Design review of a nanobody against Paenalcaligenes hominis arsenate reductase

Target, arsenate reductase: MTKIYHNPRCSKSRAALDMLNQRDLNPEVILYLQDPPSVEQLQQLVAKSNASLLDLVRTNESIFTELNLAAASEAELYKAVAAHPILLNRPIVETAKGVRLGRPIEAIDDIL

Starting nanobody: EVQLVESGGGLVQAGGSLRLSCVASGIPSLSYHVAWYRQPPGNERDWVATILNDLLVYADSVKGRFTVSRDNAKNTLYLQMNSLEPEDTATYYCWDQRLKIWGQGTLVTVSS

A model of the two together, with the target as the first chain:
């Protein structure tokens, strides 16, 4: 079971999908901007990773500053990312071994 | 000096049980994001179970057999392992996400 949280407009996200396909892993592709993960789904991703939620967030997005998310509680950050999926960094890959942000792309190798 | 020390590993027959402990020293408390990982012989570390605040999350391979818990008064993370199978053979490590540190590991060997 392999899932990729994918943005087709992102070159690193496309590279990660290509890598998974070349290995015949048949990933389930989740277009998270159209089908955003819920708070519960985000918690599951963080729990399966060696990262914090903030490590999986694009802190340079204008909405991050507008909502003052640098000062937000973790609970508030989960709600904000669920409501504004542009905040989620990509690609995120999930396998039976865990979850990794593919930045750098080689981090994905730890869970294949 | 901050340390995580795993214990409770050993040799057990298939179908048996073990309880692993991870004691933190040198800090007032474990973080709210703590996890167990395991490294089968010749393989990379795989995620096993996480406590993320009040949320308990398990890898599919261990659901229903393993239970993660913590005792904050003792600064200790536990992994109760029931119905052990030979594929559970691995060195088990605890992880504290805030400190980004691993323990030394405790070896679990499950014989058929």
């Amino acid at each position: 079971m392999t899932k990729i949280y994918h943005n087709p407009r992102c070159s690193k996200s496309r590279a990660a999908l290509d890598m998974l396909n070349q290995r015949d892993l048949n990933p389930e592709v989740i277009l998270y901007l159209q089908d955003p993960p819920s708070v519960e789904q985000l918690q599951q991703l963080v729990a399966k990773s060696n990262a914090s939620l903030l490590d999986l967030v694009r802190t340079n997005e204008s909405i991050f500053t507008e909502l003052n998310l640098a000062a937000a509680s973790e609970a508030e950050l989960y709600k904000a990312v669920a409501a504004h999926p542009i905040l989620l960094n990509r690609p995120i890959v999930e396998t039976a071994k865990g979850v990794r942000l593919g930045r750098p792309i080689e981090a994905i190798d730890d869970i294949l | 000096e901050v340390q995580l020390v795993e214990s409770g590993g050993g040799l057990v027959q298939a179908g048996g049980s073990l309880r692993l402990s991870c004691v933190a020293s040198g800090i007032p408390s474990l973080s709210y994001h703590v996890a167990w990982y395991r490294q089968p012989p010749g393989n990379e570390r795989d995620w096993v179970a996480t406590i993320l605040n009040d949320l308990l999350v398990y890898a599919d391979s261990v659901k229903g057999r393993f239970t993660v818990s913590r005792d904050n008064a003792k600064n200790t993370l536990y992994l109760q392992m029931n119905s052990l199978e030979p594929e559970d053979t691995a060195t088990y490590y605890c992880w504290d996400q805030r400190l980004k540190i691993w323990g030394q590991g405790t070896l679990v060997t499950v014989s058929s």

The site is a helical stretch of the target from Gln43 to Lys48 and the loop that follows it. The binder's His33, Leu52, Leu55 and Val57 lie against the helix, and its Trp47 and Thr50 both hydrogen bond to the backbone of target Ala47. In CDR3, Trp95 and Gln97 cover the target's loop, while Lys100 forms a salt bridge with target Asp55. Target Glu74, Lys97 and Asp110 complete the site. Numbering is sequential along each chain and follows no antibody scheme. Nothing has been assayed: all structures and effects on binding are a model's predictions.

Each variant is built on, and compared with, the best design so far, called the template. Predicted affinity for the target improves after p.Val57Phe. The CDR2 valine touches target Gln44, Ala47 and Lys48, and phenylalanine keeps the first two while exchanging Lys48 for Gln43. A broad ring plausibly covers this face of the helix more fully, helped by the room that a small alanine leaves. The variant becomes the template.

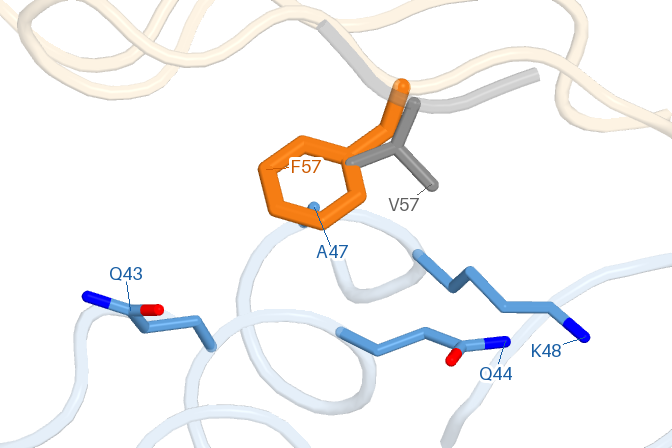
The p.Val57Phe mutation, with the old side chain in gray, the new one in orange, and target Gln43, Gln44, Ala47 and Lys48 in blue. Throughout, dashed lines are the polar contacts of just the one model drawn; the discussion ignores those that don't recur across predictions.

The p.His33Gln/p.Gln97Thr variant's affinity is predicted to rise above the template's. In CDR1, Gln33 keeps the histidine's hydrogen bond to the backbone of target Ala51 but leaves target Val46. In CDR3, Thr97 still rests on target Ala51 and Ser52, without the glutamine's hydrogen bond to target Asp55. Elsewhere, binder Trp95 gains a hydrogen bond to the backbone of target Asn50, binder Tyr32 gains contact with target Glu74, and binder Leu52 comes off target Val46. The binder may sit better on the loop, though neither mutation can be credited alone. Both are carried forward.

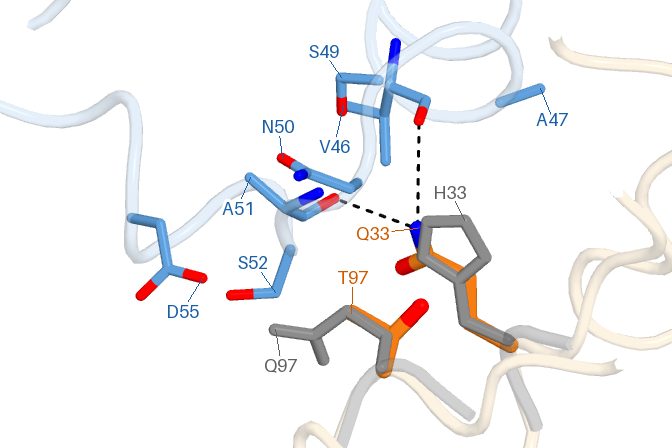
The p.His33Gln/p.Gln97Thr pair beside target Val46, Asn50, Ala51, Ser52 and Asp55.

If p.Thr50Glu is made, binding is expected to be far poorer. In the template, this CDR2 threonine sits against target Ala47 and hydrogen bonds to its backbone. The variant cannot be placed reliably, but a longer, charged side chain probably fits badly so close to the helix.

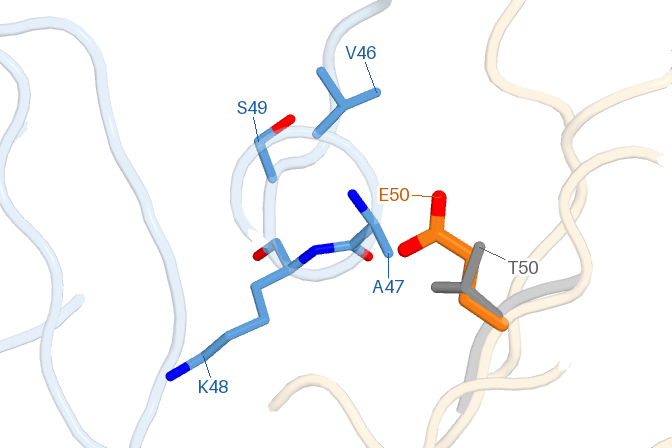
The p.Thr50Glu variant laid onto the template's pose, near target Val46, Ala47, Lys48 and Ser49.

Computed affinity is greatly reduced after p.Leu55Ile/p.Thr97Ile. Beforehand, binder Leu55 only grazes target Gln43, while binder Thr97 lies on target Ala51 and Ser52. Afterwards no dependable binding position emerges. Replacing the threonine's hydroxyl with extra hydrocarbon could crowd the loop, but the two effects cannot be separated.

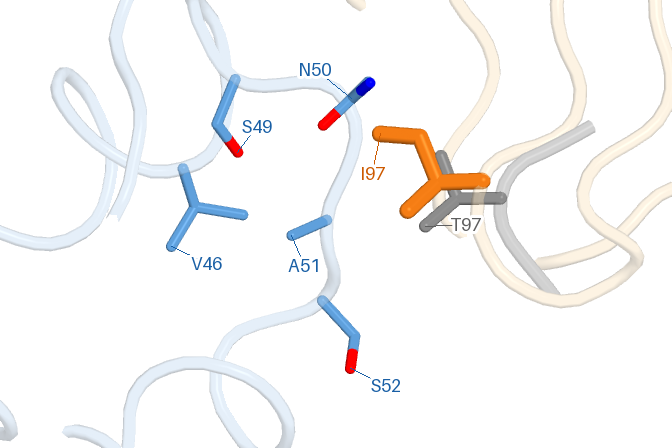
The p.Thr97Ile mutation beside target Ser49, Asn50, Ala51 and Ser52.

The p.Phe57Leu variant's predicted affinity sinks far below the template's. It removes the ring that spans target Gln43, Gln44 and Ala47, and the arrangement of the complex becomes uncertain. Since leucine is also nonpolar, hydrophobicity alone seems insufficient here, and the ring's size or flat shape may matter.

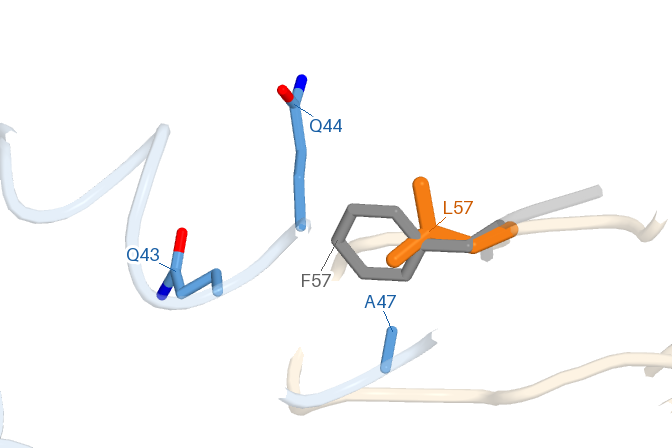
The p.Phe57Leu mutation with target Gln43, Gln44 and Ala47.

With p.Gln33Asn/p.Phe57Tyr, binding is predicted to be much weaker. Binder Asn33, one methylene shorter than glutamine, loses the hydrogen bond to target Ala51 and only brushes that residue and target Val46. Binder Tyr57 keeps the phenylalanine's partners. Binder Leu52 regains target Val46, but the backbone hydrogen bond between binder Trp47 and target Lys97 disappears. Lost reach at position 33 is a plausible cause, although a cost from the tyrosine's hydroxyl cannot be excluded.

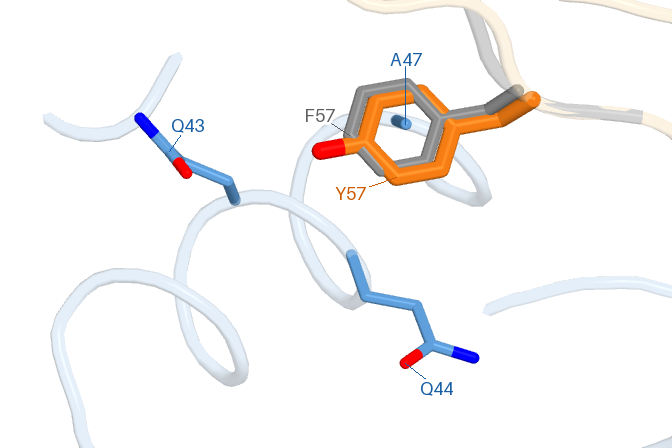
The p.Phe57Tyr mutation beside target Gln43, Gln44 and Ala47.

Modelled affinity drops sharply after p.Phe57Gln. The glutamine retains target Ala47 but gives up target Gln43 and Gln44, and binder Trp47 again loses its backbone bond to target Lys97. New contacts from binder Leu52 to target Val46 and Tyr78 do not make up for this. A flexible polar chain appears to cover the helix less well than the ring.

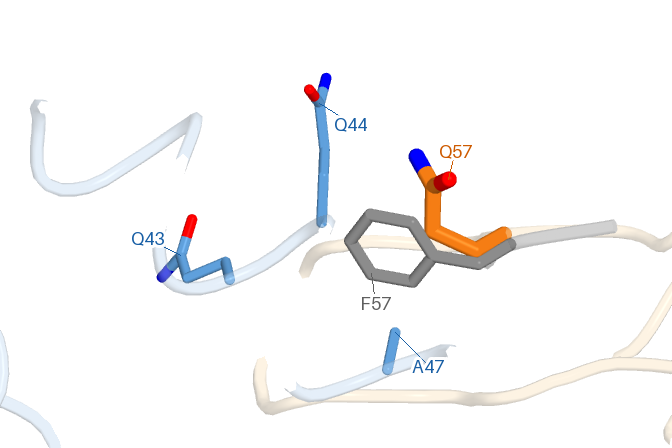
The p.Phe57Gln mutation near target Gln43, Gln44 and Ala47.

The p.Lys100Tyr variant's affinity is expected to fall far below the template's. The CDR3 lysine pairs with target Asp55, and a neutral ring cannot replace that salt bridge. The variant's contacts are too uncertain to read, so either the lost charge or the added bulk could be responsible.

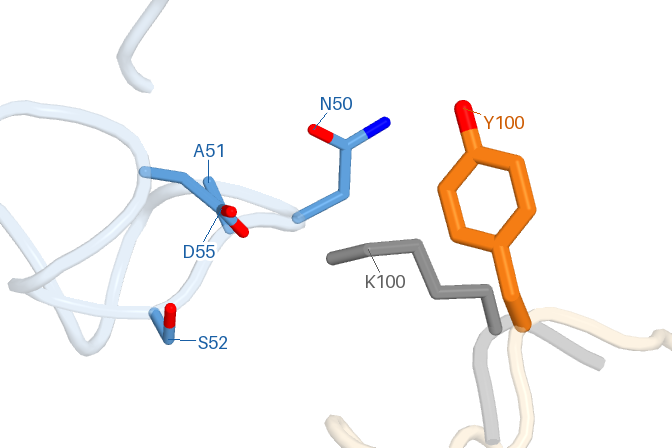
The p.Lys100Tyr variant laid onto the template's pose, with target Asn50, Ala51, Ser52 and Asp55.

If p.Thr50Met/p.Leu55Asp is made, predicted binding is far poorer, and the binder finds no convincing position. Methionine lacks the hydroxyl that binder Thr50 offers to target Ala47, and it needs more room. Aspartate puts a charge where leucine lightly met target Gln43. The result fits a tight space at binder position 50, but does not isolate it.

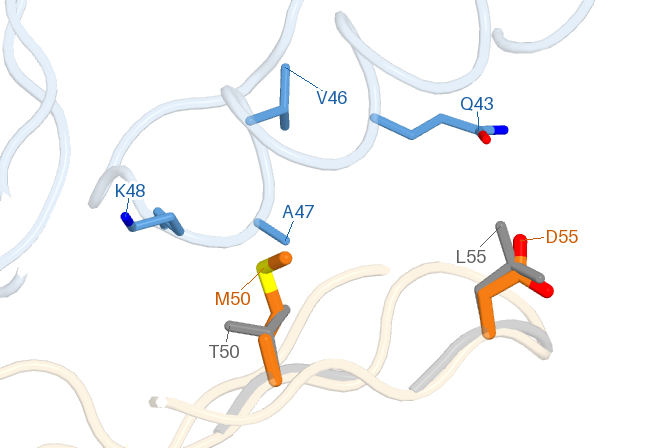
The p.Thr50Met/p.Leu55Asp variant laid onto the template's pose, with target Gln43, Val46, Ala47 and Lys48.

Computed affinity improves after p.Asn53His. The CDR2 asparagine has no consistent contact with the target, and histidine only just reaches target Glu74. So marginal a contact does not explain the gain. His53 joins the template.

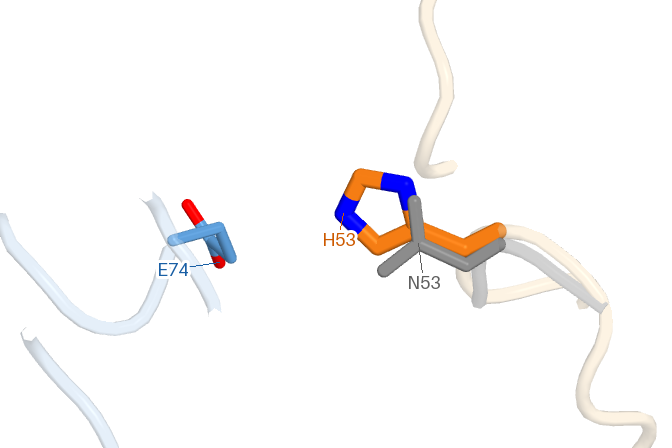
The p.Asn53His mutation and target Glu74.

The p.Tyr32Asp variant's predicted affinity rises above the template's. The CDR1 tyrosine lies against target Glu74 and hydrogen bonds to it, whereas aspartate puts a like charge nearby, which would normally be unfavorable. However, binder Arg98 in CDR3 now forms a salt bridge with that glutamate, while binder Thr97 loses touch with target Ser52. Removing the ring may let the arginine in, with the new ion pair outweighing the repulsion. Asp32 is carried forward.

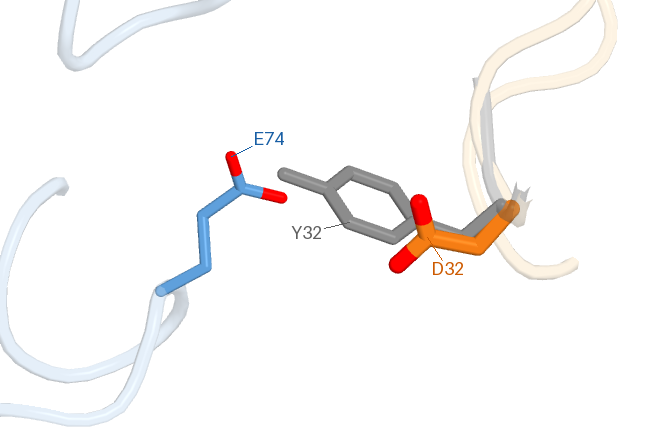
The p.Tyr32Asp mutation beside target Glu74.

With p.Gln33Ser, binding is expected to be much poorer. No trustworthy complex is obtained, and serine is probably too short to make the glutamine's hydrogen bond to the backbone of target Ala51. This agrees with the earlier pattern, in which histidine and glutamine reach that backbone and asparagine does not.

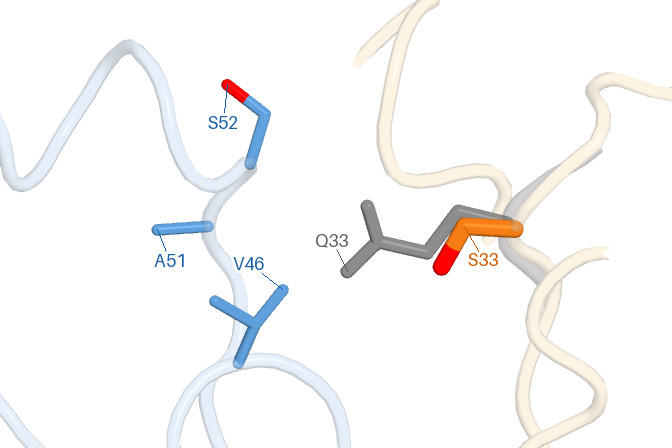
The p.Gln33Ser mutation with target Val46, Ala51 and Ser52.

Predicted affinity is greatly reduced after p.Thr50Val/p.Arg98Ser. Valine has nearly the shape of threonine and still touches target Ala47, but its side chain cannot hydrogen bond. Binder Ser98 loses the salt bridge to target Glu74, and binder Trp47 loses its backbone bond to target Lys97. Binder Asp32 is no longer near the glutamate and binder Thr97 recovers target Ser52, yet the lost polar links apparently matter more. Each mutation's share is unknown.

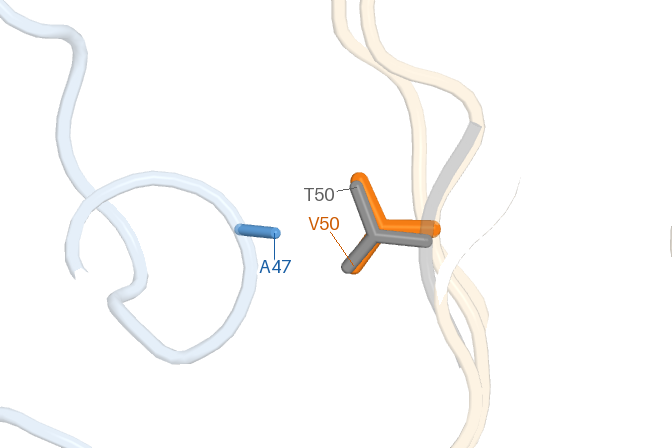
The p.Thr50Val mutation and target Ala47.

The p.Thr50Ser/p.Thr97Asp variant's modelled affinity sinks far below the template's, and its placement is unresolved. Binder Ser50 keeps a hydroxyl but lacks a methyl group that may help seat it on target Ala47. Binder Asp97 brings a negative charge to where threonine touched target Ala51, not far from target Asp55. Either change could be costly.

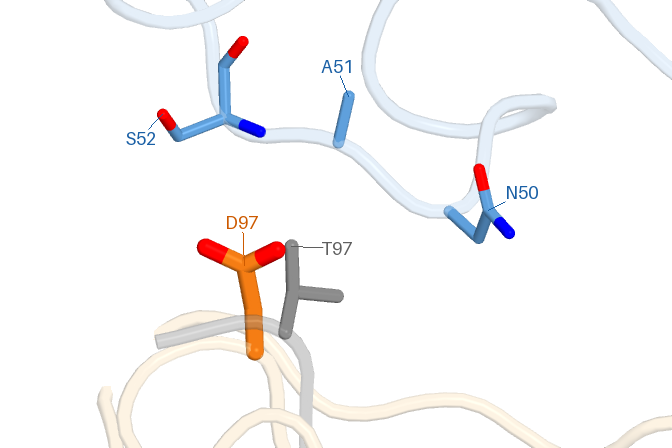
The p.Thr97Asp mutation near target Asn50, Ala51 and Ser52.

If p.Leu55Asn is made, binding is predicted to be poorer. Both side chains at this CDR2 position merely skim target Gln43, so the contacts offer no clear reason. The loss is milder than the preceding ones, as might suit a position at the rim of the interface.

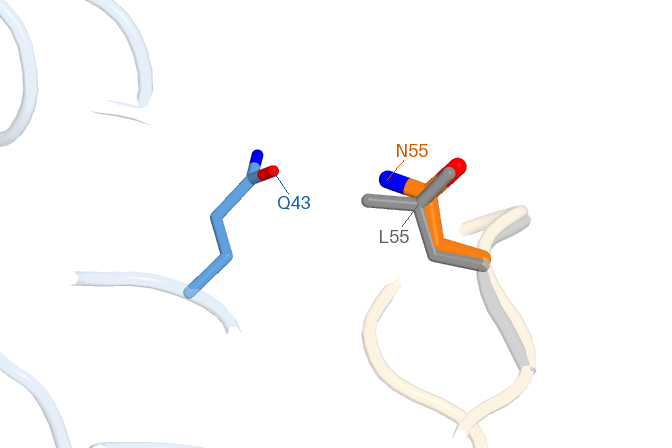
The p.Leu55Asn mutation and target Gln43.

Computed affinity falls steeply after p.Gln33Tyr/p.Arg98Val. The binder adopts a different pose, in which its Tyr33 hydrogen bonds to target His6 and lies against target His6 and Leu17, while its Val98 has no stable partner. The links to target Ala51 and Glu74 are gone. The new contacts probably reflect displacement from the original site and should not be read as a gain.

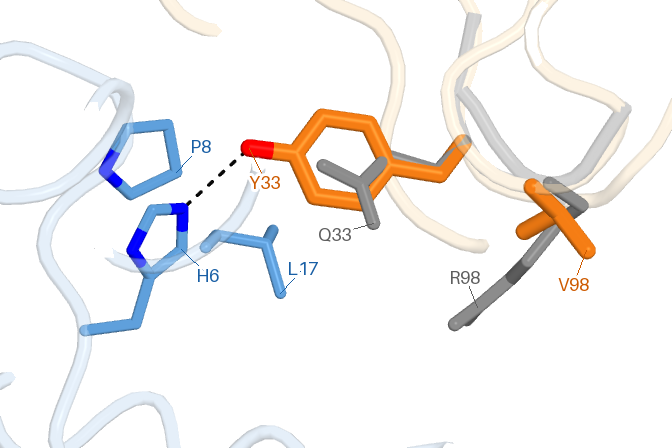
The p.Gln33Tyr/p.Arg98Val pair, with the template laid onto the new pose beside target His6, Pro8 and Leu17.

The p.Gln33Tyr/p.Phe57Val variant's affinity is predicted to lie far below the template's, with no well-defined binding mode. Tyrosine may be too bulky where glutamine meets the backbone of target Ala51. Valine removes the ring from target Gln43, Gln44 and Ala47, undoing an earlier gain. Both mutations may contribute.

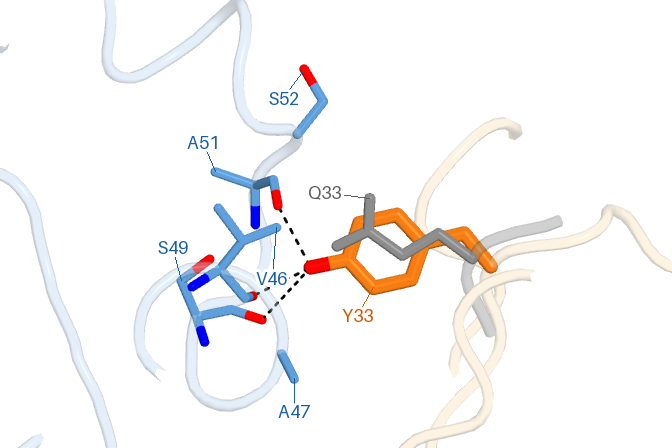
The p.Gln33Tyr mutation among target Val46, Ala47, Ser49, Ala51 and Ser52.

With p.Thr97Ser/p.Arg98Asn, binding is expected to be far weaker. Binder Ser97 no longer holds contact with target Ala51, and binder Asn98 has neither the length nor the charge for a salt bridge to target Glu74. Binder Trp95 picks up target Ala51 and binder Asp32 is no longer close to the glutamate, but this seems little compensation for detaching two neighboring CDR3 residues.

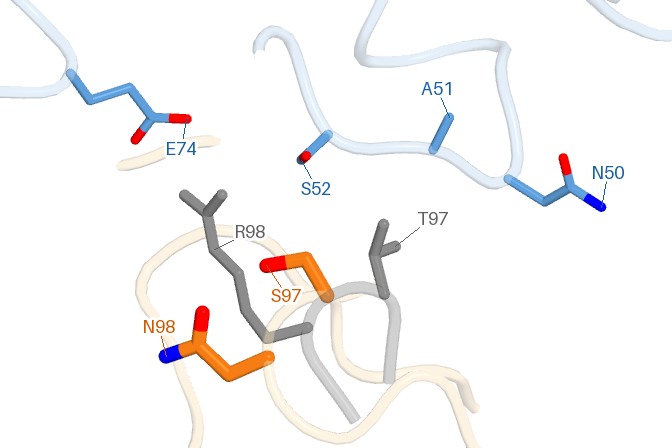
The p.Thr97Ser/p.Arg98Asn pair with target Asn50, Ala51, Ser52 and Glu74.

The best design overall carries p.Tyr32Asp/p.His33Gln/p.Asn53His/p.Val57Phe/p.Gln97Thr. It is predicted to bind far better than the starting nanobody, and its interface is modelled with confidence.

Final nanobody: EVQLVESGGGLVQAGGSLRLSCVASGIPSLSDQVAWYRQPPGNERDWVATILHDLLFYADSVKGRFTVSRDNAKNTLYLQMNSLEPEDTATYYCWDTRLKIWGQGTLVTVSS

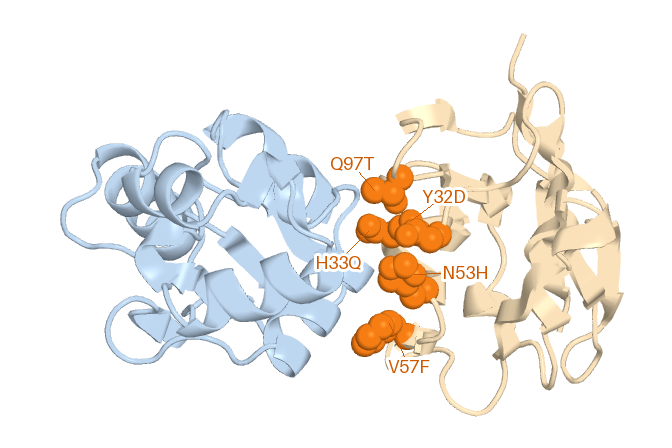
The final complex, with the target in pale blue, the binder in pale orange, and side chains that differ from the start as orange spheres.

The predictions favor a binder that covers the target's helix and hydrogen bonds to the backbone from target Ala47 to Ala51. On the binder, that means phenylalanine at 57 for coverage, threonine at 50 for a compact hydroxyl, and glutamine at 33 for reach, with threonine at 97 resting on the loop. Binder Tyr37, Trp47 and Trp95 also bond to this backbone, though no variant tests them. Positive side chains at binder positions 98 and 100 suit target Glu74 and Asp55. Binder Asp32 appears to help indirectly, and the benefit of binder His53 is unexplained.

The predictions disfavor shortening binder Gln33, replacing the ring at 57 with an aliphatic or flexible polar chain, putting glutamate at 50 or asparagine at 55, and exchanging Lys100 for tyrosine. Tyrosine at 33 or 57, the other replacements for Thr50 and Thr97, and removal of Arg98 also look unpromising, although that evidence comes only from paired mutations.